Scientist: A loop proline on the target sits against a framework tryptophan of our starting nanobody. The target is a permuted papain-like amidase of the YaeF/Yiix C92 family, from Gammaproteobacteria.

Target: MNSLCRWALTALLCMGLAITAYEGRQPQALPTLPGQRLSPSSLAVGDWLFRLGTSTDSRIVEQVSGSRFSHVGMVVATTPTVLIVHATTDDDPAHPNQVLLTPLDEFLKPDMARHFAVARPTFLNPEQKERIAQYLKSTLGRTFVLEPRDKPHLYCTTLLAEAIATQLPSFAPRWTSLDVPVFRGDYLFPQAFADYPGLEWIYRQ

Starting nanobody: QVQLVESGGGLVQAGGSLRLSCAASGFTISSAYAAWYRQAPGKEREWVAAIYQRGNYIKYADSVKGRFTISRDNAKNTVYLQMNSLKPEDTAVYYCYVIYRGDYWGQGTQVTVSA

This is the structural model for those sequences.
């Protein structure tokens, strides 16, 4: 083929080298956007951790809810490390479909969290947050049940709502009505927590 | 009813070893977070080591890394703390702590390391 193709190939190689050089010059400290790192010392008991998972179930939640998040848990301890209570399905293959206590670095490992955010509810005081944390610890091992509002249920959001209601009965995140195959009825999505008024955002991707 | 019974404390010379045991009843230790804390006179209780529900996920305080080993025996429903190369600074009351459907503390066992 002619010299035009040779010039096009040369231009693509030069652009590829320029892109590679630019990517290699990216400072290690891109701390404000995708490279921003969460400091575990900035977390407190009562903080809400949101994540978007990598599983098919997480993609379905994202599609049907319009949510940026598929899962939510609450910090119940910060020493020795940050510990999260959450109702989940597959975080620990040895303990499926139950309420788990998960360390922060396991909760946020890349194959469980494509991105995440941390919110601090300002409408709860420290004593209420501690009592909610104690309640959540008492629920460890309870079975994960994804069912509509009018049936027995226990999943990530409804667990937290149940726990918060012990200290604040007026806590009322918005339920979403679905009428799609497999999911009919009212469901409580992580976005309802993320949209709740009175949150201080500690970290956002 | 959850119960935790600690044992294995005592007096030992510096450089020596002790193994602490925390025998659990009323729940299955393999399904729990377990940890050891210690409290020296006049100091706040400090964390020493933890073993998570996933038995291979283990953490240590910097002051004891390489000297102490936490482990779990599911058949005996017991958590251990093997303490080697003991120093006088390790002198404290050691407490077993467990999270499983609530959080629970043992009564504590005294460890005294003489110079």
């Amino acid at each position: 083929m002619n010299s035009l193709c040779r010039w096009a190939l040369t231009a693509l190689l030069c652009m590829g080298l320029a892109i590679t050089a630019y990517e290699g010059r990216q400072p290690q400290a891109l701390p404000t956007l995708p490279g921003q790192r969460l400091s575990p010392s900035s977390l407190a008991v009562g903080d809400w951790l949101f994540r978007l998972g990598t599983s098919t179930d997480s993609r379905i939640v994202e599609q049907v809810s319009g949510s940026r998040f598929s899962h939510v848990g609450m910090v119940v301890a910060t020493t020795p490390t940050v510990l999260i209570v959450h109702a989940t399905t597959d975080d620990d293959p040895a303990h499926p479909n139950q309420v788990l206590l998960t360390p922060l670095d396991e909760f946020l490992k890349p194959d469980m969290a494509r991105h995440f955010a941390v919110a601090r509810p300002t409408f709860l005081n420290p004593e209420q947050k501690e009592r909610i944390a104690q309640y959540l610890k008492s629920t460890l091992g309870r079975t994960f049940v994804l069912e509509p509002r009018d049936k027995p249920h226990l999943y990530c959001t409804t667990l937290l709502a149940e726990a918060i209601a012990t200290q604040l009965p007026s806590f009322a995140p918005r339920w979403t009505s679905l009428d799609v195959p497999v999911f009919r009825g009212d469901y409580l999505f992580p976005q309802a927590f993320a949209d709740y008024p009175g949150l201080e955002w500690i970290y956002r991707q | 009813q959850v119960q935790l019974v600690e044992s294995g404390g005592g007096l030992v010379q510096a450089g020596g070893s002790l193994r602490l045991s925390c025998a659990a009843s009323g729940f299955t230790i393999s399904s729990a977070y377990a940890a050891w804390y210690r409290q020296a006179p006049g100091k706040e209780r400090e964390w020493v080591a933890a073993i998570y529900q996933r038995g291979n996920y283990i953490k240590y305080a910097d002051s004891v890394k390489g000297r102490f080993t936490i482990s779990r025996d599911n058949a005996k429903n017991t958590v251990y703390l093997q303490m080697n190369s003991l120093k006088p600074e390790d002198t404290a009351v050691y407490y077993c702590y467990v999270i499983y459907r609530g959080d629970y503390w043992g009564q504590g066992t005294q460890v005294t390391v003489s110079a």

Colleague: Every structure and outcome here is computed, with no measured affinity behind it. Numbering runs sequentially along each chain, not by an antibody scheme. Mutations are always in the binder, and each mutant is compared with the parent sequence, the best so far.

Scientist: Binder S31 and A50 graze target H95 and P80, while R101 in CDR3 touches target L140 and hydrogen-bonds to its backbone. True or false: S31F+A50V+R101K makes a weaker binder.

Colleague: False, it is predicted to be far stronger, and becomes the parent sequence. F31 and V50 rest against target H95 and P80, and K101 still touches L140, without the hydrogen bond. Fuller packing may explain the gain, but no mutation is isolated.

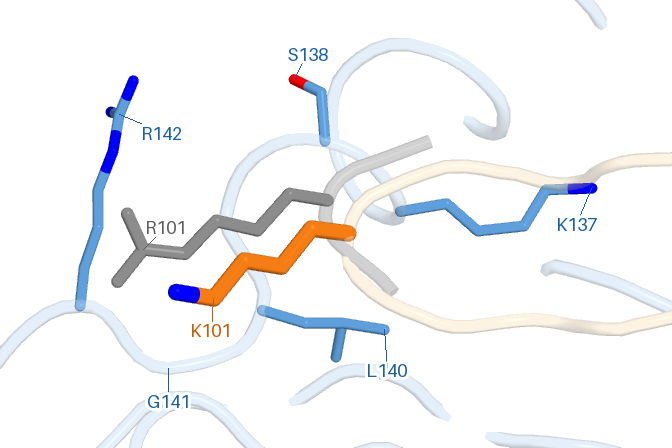
R101K near target K137, S138 and L140, with the old side chain gray, the new one orange and target residues blue. Throughout, dashed lines are the polar contacts of just the one model drawn; the text follows the consensus of the predictions, so the two can differ.

Scientist: Y33 in CDR1 covers target P80, L83 and L101 and hydrogen-bonds to T81. Is Y33L harmful or helpful to the complex?

Colleague: Harmful, in the prediction. Leucine keeps the nonpolar contacts, and binder Y37 gains a hydrogen bond to target T79, but losing the bonds to T81 probably costs more.

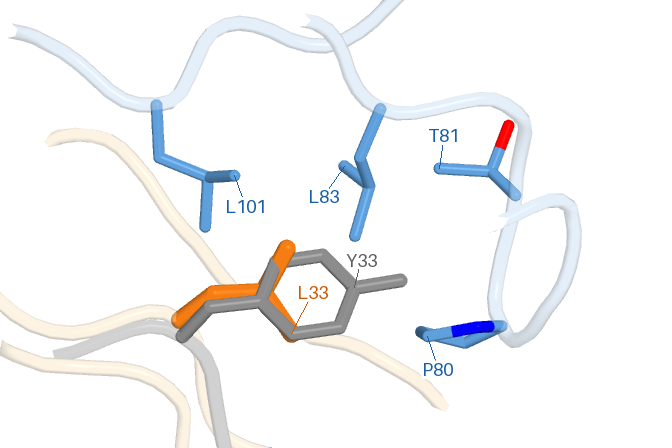
Y33L among target P80, T81, L83 and L101.

Scientist: Y52 in CDR2 lies against target L101 and P103, bonding to the L101 backbone. Explain briefly how Y33L+Y52H changes binding.

Colleague: It boosts predicted binding, and both mutations carry forward. L33 touches target L83 and L101, while H52 keeps the backbone bond and P103 contact. Since Y33L alone hurts, histidine earns the credit in this pairing, perhaps because its smaller ring fits more easily.

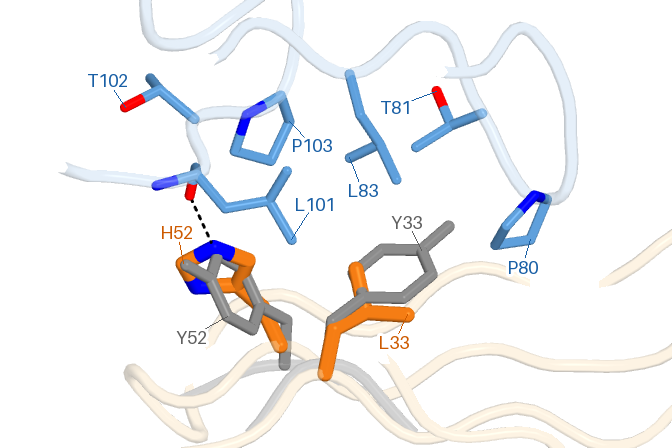
Y33L+Y52H beside target P80, L83, L101 and P103.

Scientist: Y57 in CDR2 lies across target P103, D105 and E106, hydrogen-bonding to D105. Tell me plainly whether Y57W helps or harms.

Colleague: It helps modelled binding and joins the parent sequence. Tryptophan keeps those contacts and also reaches target T81. Its larger ring likely covers more surface while still donating a hydrogen bond.

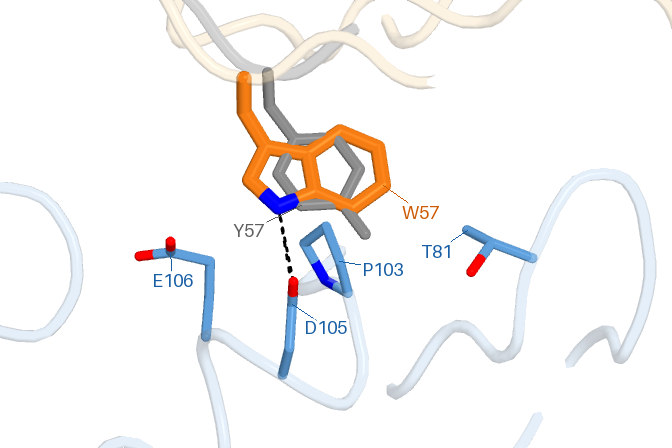
Y57W with target T81, P103, D105 and E106.

Scientist: G102 in CDR3 just brushes target K137 and S138. After G102L, how well does the nanobody bind?

Colleague: About as well as before, by prediction, so glycine stays. Leucine finds no lasting partner on the target, so its bulk seems to add nothing.

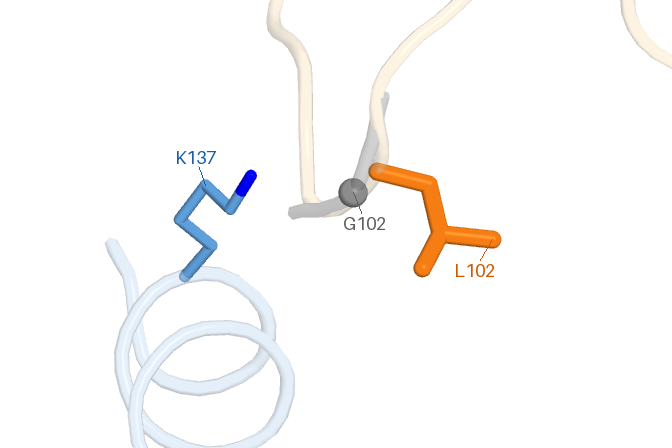
G102L near target K137.

Scientist: Binder A35 and V50 both touch target P80. Does A35I+V50Y make the binder less effective?

Colleague: Yes, predicted binding is far poorer, and no reliable bound arrangement emerges. Larger side chains may crowd the proline, though I can't separate their effects.

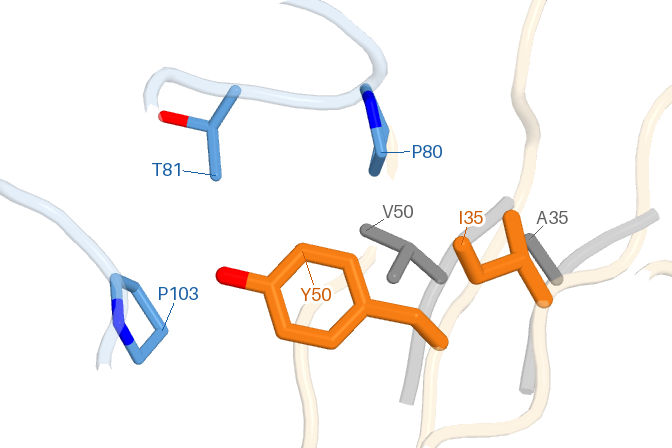
A35I+V50Y near target P80, T81 and P103.

Scientist: Binder R54 forms salt bridges with target D92 and E106, and binder W57 spans T81, P103, D105 and E106. True or false: R54Y+W57K weakens binding.

Colleague: True, it is expected to weaken. Y54 touches target D92 and P103 and hydrogen-bonds to T102, while K57 pairs with D105 and E106. These apparently don't repay the loss of arginine's salt bridges and tryptophan's broad face.

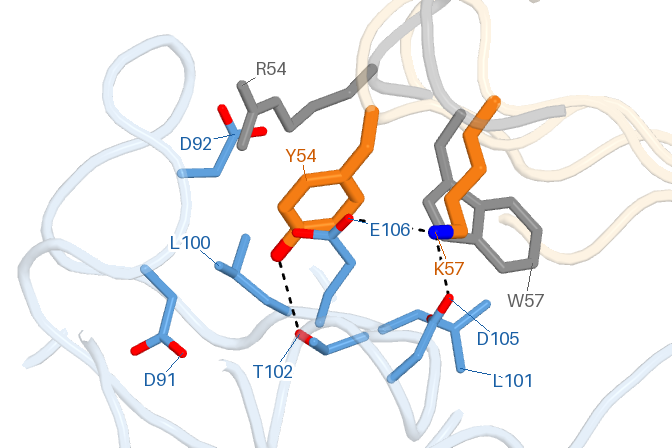
R54Y+W57K with target D92, T102, D105 and E106.

Scientist: Binder H52 bonds to the target's L101 backbone, R54 has those salt bridges, and binder D103 engages target Q134 and K137. Is H52Y+R54I+D103E harmful or helpful?

Colleague: Very harmful, as computed. The mutant can't be placed on the target with confidence, so contacts can't say which mutation is responsible.

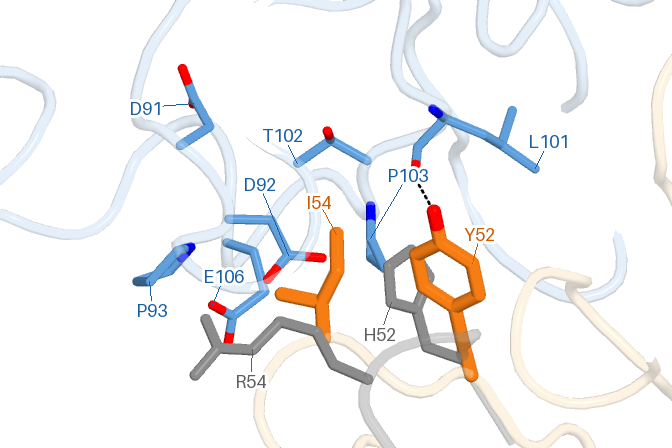
H52Y and R54I near target D92, L101, P103 and E106.

Scientist: Binder F31 now only skims target H95. How does F31L change binding?

Colleague: It leaves predicted binding about as is, and F31 stays. Leucine also just skims H95, suggesting that this position contributes little.

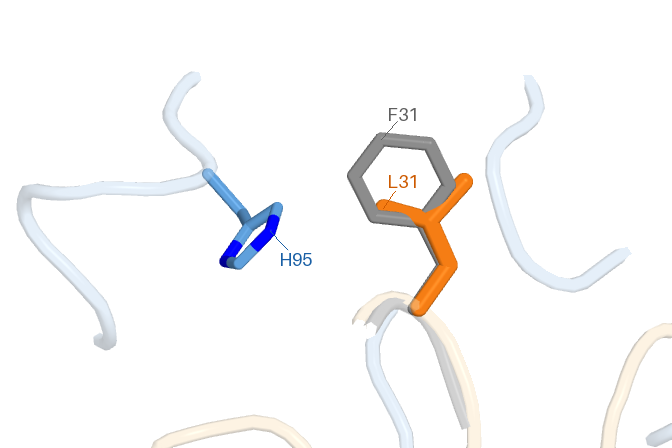
F31L beside target H95.

Scientist: Y100 in CDR3 has no consistent contact with the target. Plainly, does Y100D help or harm?

Colleague: It helps in the prediction and is kept. Aspartate merely grazes target L140, but binder A32 and L33 gain contacts with target L101 and P80, and binder G102 gains a backbone bond to target K137. The benefit may be indirect, through how the loops settle.

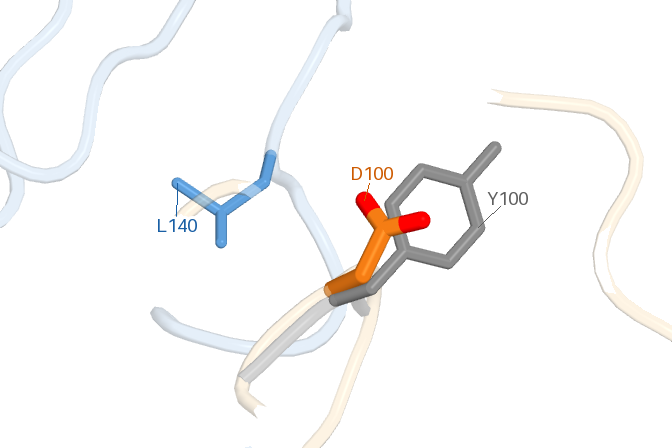
Y100D near target L140.

Scientist: Binder A35 now touches target P80 only lightly. After A35S, how well does the nanobody bind?

Colleague: Less well, by prediction. Serine touches just as lightly, but binder Y37 and W47 lose their hydrogen bonds to target T79 and the P80 backbone. Even an added hydroxyl seems to disturb this fit.

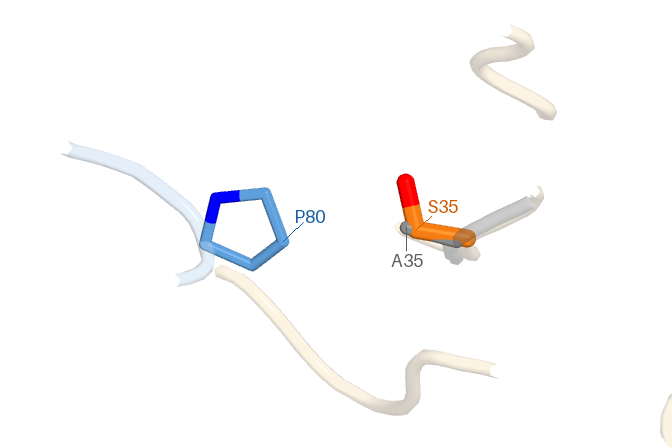
A35S beside target P80.

Scientist: Does A35R, at that same alanine by target P80, render the binder less effective?

Colleague: Yes, far less in the model. Arginine presses on P80 and bonds to the target's T79 backbone, yet the same framework hydrogen bonds vanish and binder L33 leaves P80. It probably displaces its neighbours from the target.

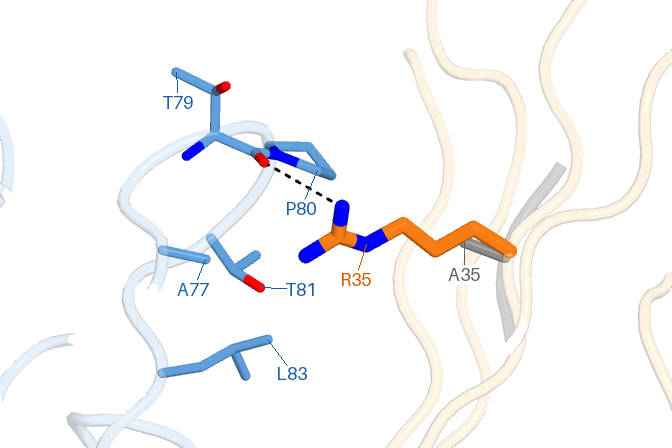
A35R with target T79, P80, T81 and L83.

Scientist: Binder H52 touches target P103 and bonds to the L101 backbone. True or false: H52Y alone makes a weaker binder.

Colleague: True, it is predicted to be far weaker. Tyrosine keeps both interactions and adds packing against L101, so the contacts don't explain the drop. It does agree with the earlier preference for histidine alongside binder L33.

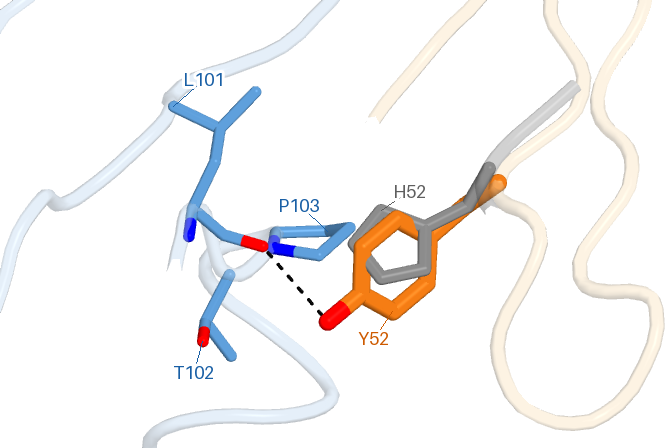
H52Y with target L101, T102 and P103.

Scientist: D103 in CDR3 lies against target K137 and forms a salt bridge with it. Is D103W harmful or helpful?

Colleague: Very harmful to computed binding. Tryptophan touches target Q134 and K137 but can't pair with the lysine's charge, which is the likely cost.

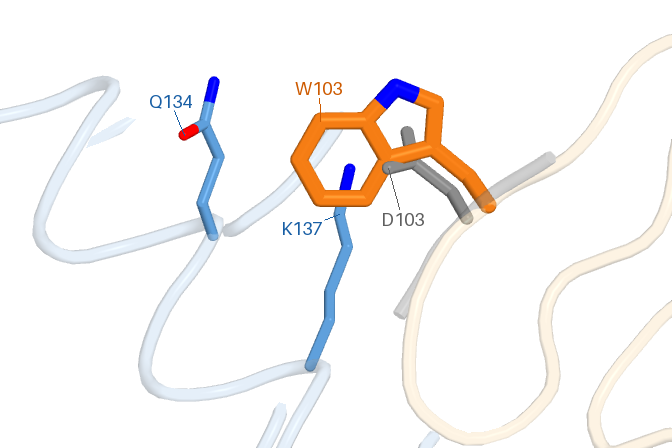
D103W beside target Q134 and K137.

Scientist: Binder A32, L33 and I99 all touch target L101. L33 also meets P80 and L83, and I99 meets K137. Explain how A32I+L33I+I99E changes binding.

Colleague: It sharply erodes predicted binding, leaving no trustworthy complex. A charge beside target L101, or branched side chains that fit poorly, could be responsible.

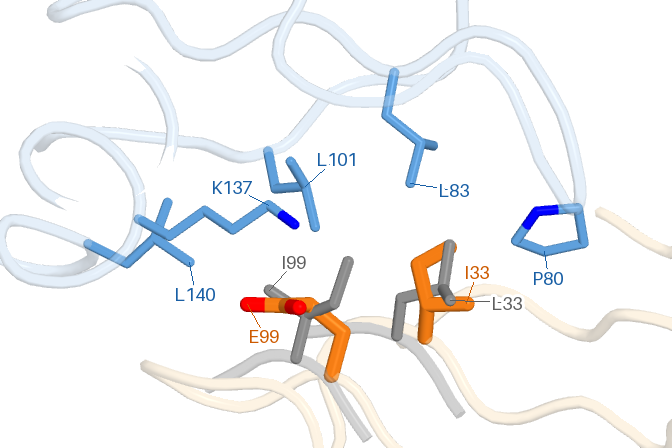
L33I and I99E near target P80, L83, L101 and K137.

Scientist: Binder G102 now shares a backbone hydrogen bond with target K137. Does G102A help or harm?

Colleague: Neither, really, in the prediction, so the parent sequence stands. Alanine loses that bond, while binder K101 gains bonds to the backbone of target S138 and L140, which may compensate.

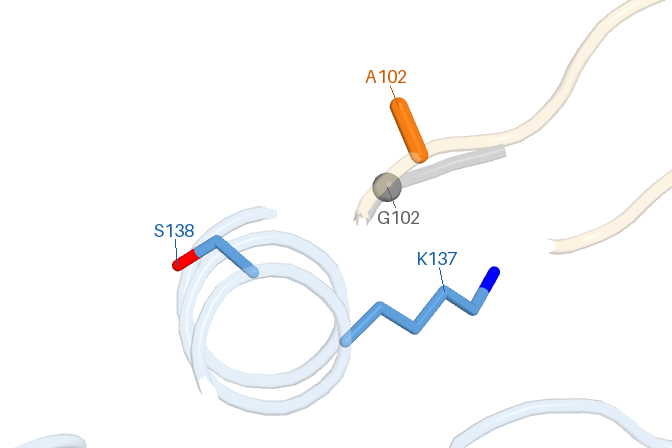
G102A near target K137 and S138.

Scientist: Binder A35 still sits lightly against target P80. After A35F, how well does the nanobody bind?

Colleague: Much less well, as modelled. The ring lies on P80, but binder L33 loses that proline, and binder Y37 and W47 lose their hydrogen bonds. Once more, there seems to be no room beyond a methyl group.

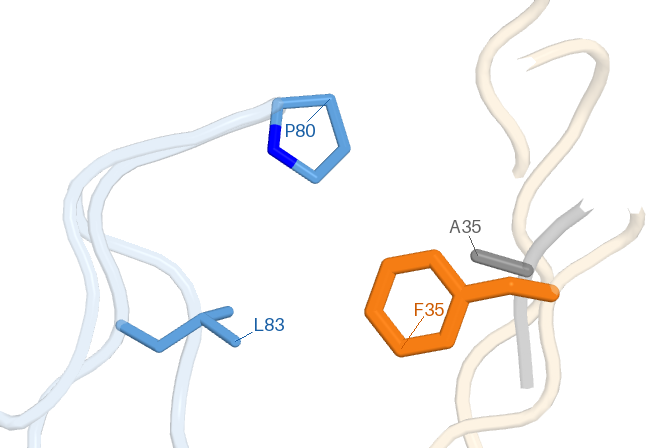
A35F beside target P80 and L83.

Scientist: Which design is best overall?

Colleague: The one carrying S31F+Y33L+A50V+Y52H+Y57W+Y100D+R101K. It is predicted to bind far better than the start, with a confidently modelled interface.

Final nanobody: QVQLVESGGGLVQAGGSLRLSCAASGFTISFALAAWYRQAPGKEREWVAVIHQRGNWIKYADSVKGRFTISRDNAKNTVYLQMNSLKPEDTAVYYCYVIDKGDYWGQGTQVTVSA

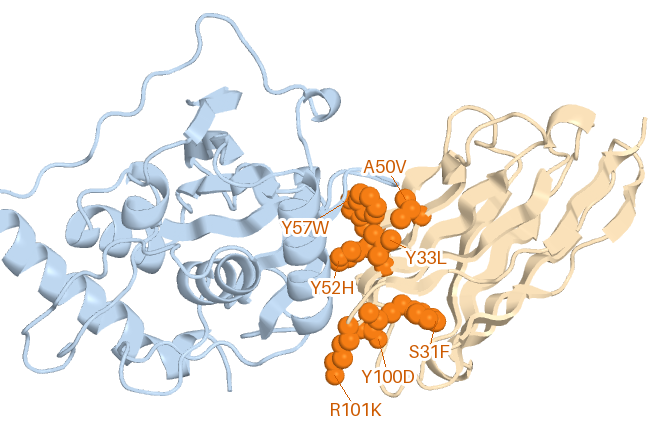
The final complex, with the target pale blue, the binder pale orange and side chains that differ from the start as orange spheres.

Scientist: So what does this target want from a binder?

Colleague: The predictions favor a close nonpolar fit over target P80, L83 and L101, supplied by binder A32, L33, V50 and I99, with framework Y37 and W47 hydrogen-bonding to the proline's loop. In CDR2, they favor histidine at 52 against the target's L101 backbone and tryptophan at 57 across P103 and its neighbours.

Around that patch, they favor complementary charges: binder R54 and K59 facing target E106 and D105, and binder D103 facing target K137. Aspartate beats tyrosine at binder position 100 despite little direct contact, while 31 and 102 tolerate the replacements tried. They argue against enlarging binder A35, pairing tyrosine at 52 with L33, and trading the acid at 103 for aromatic bulk.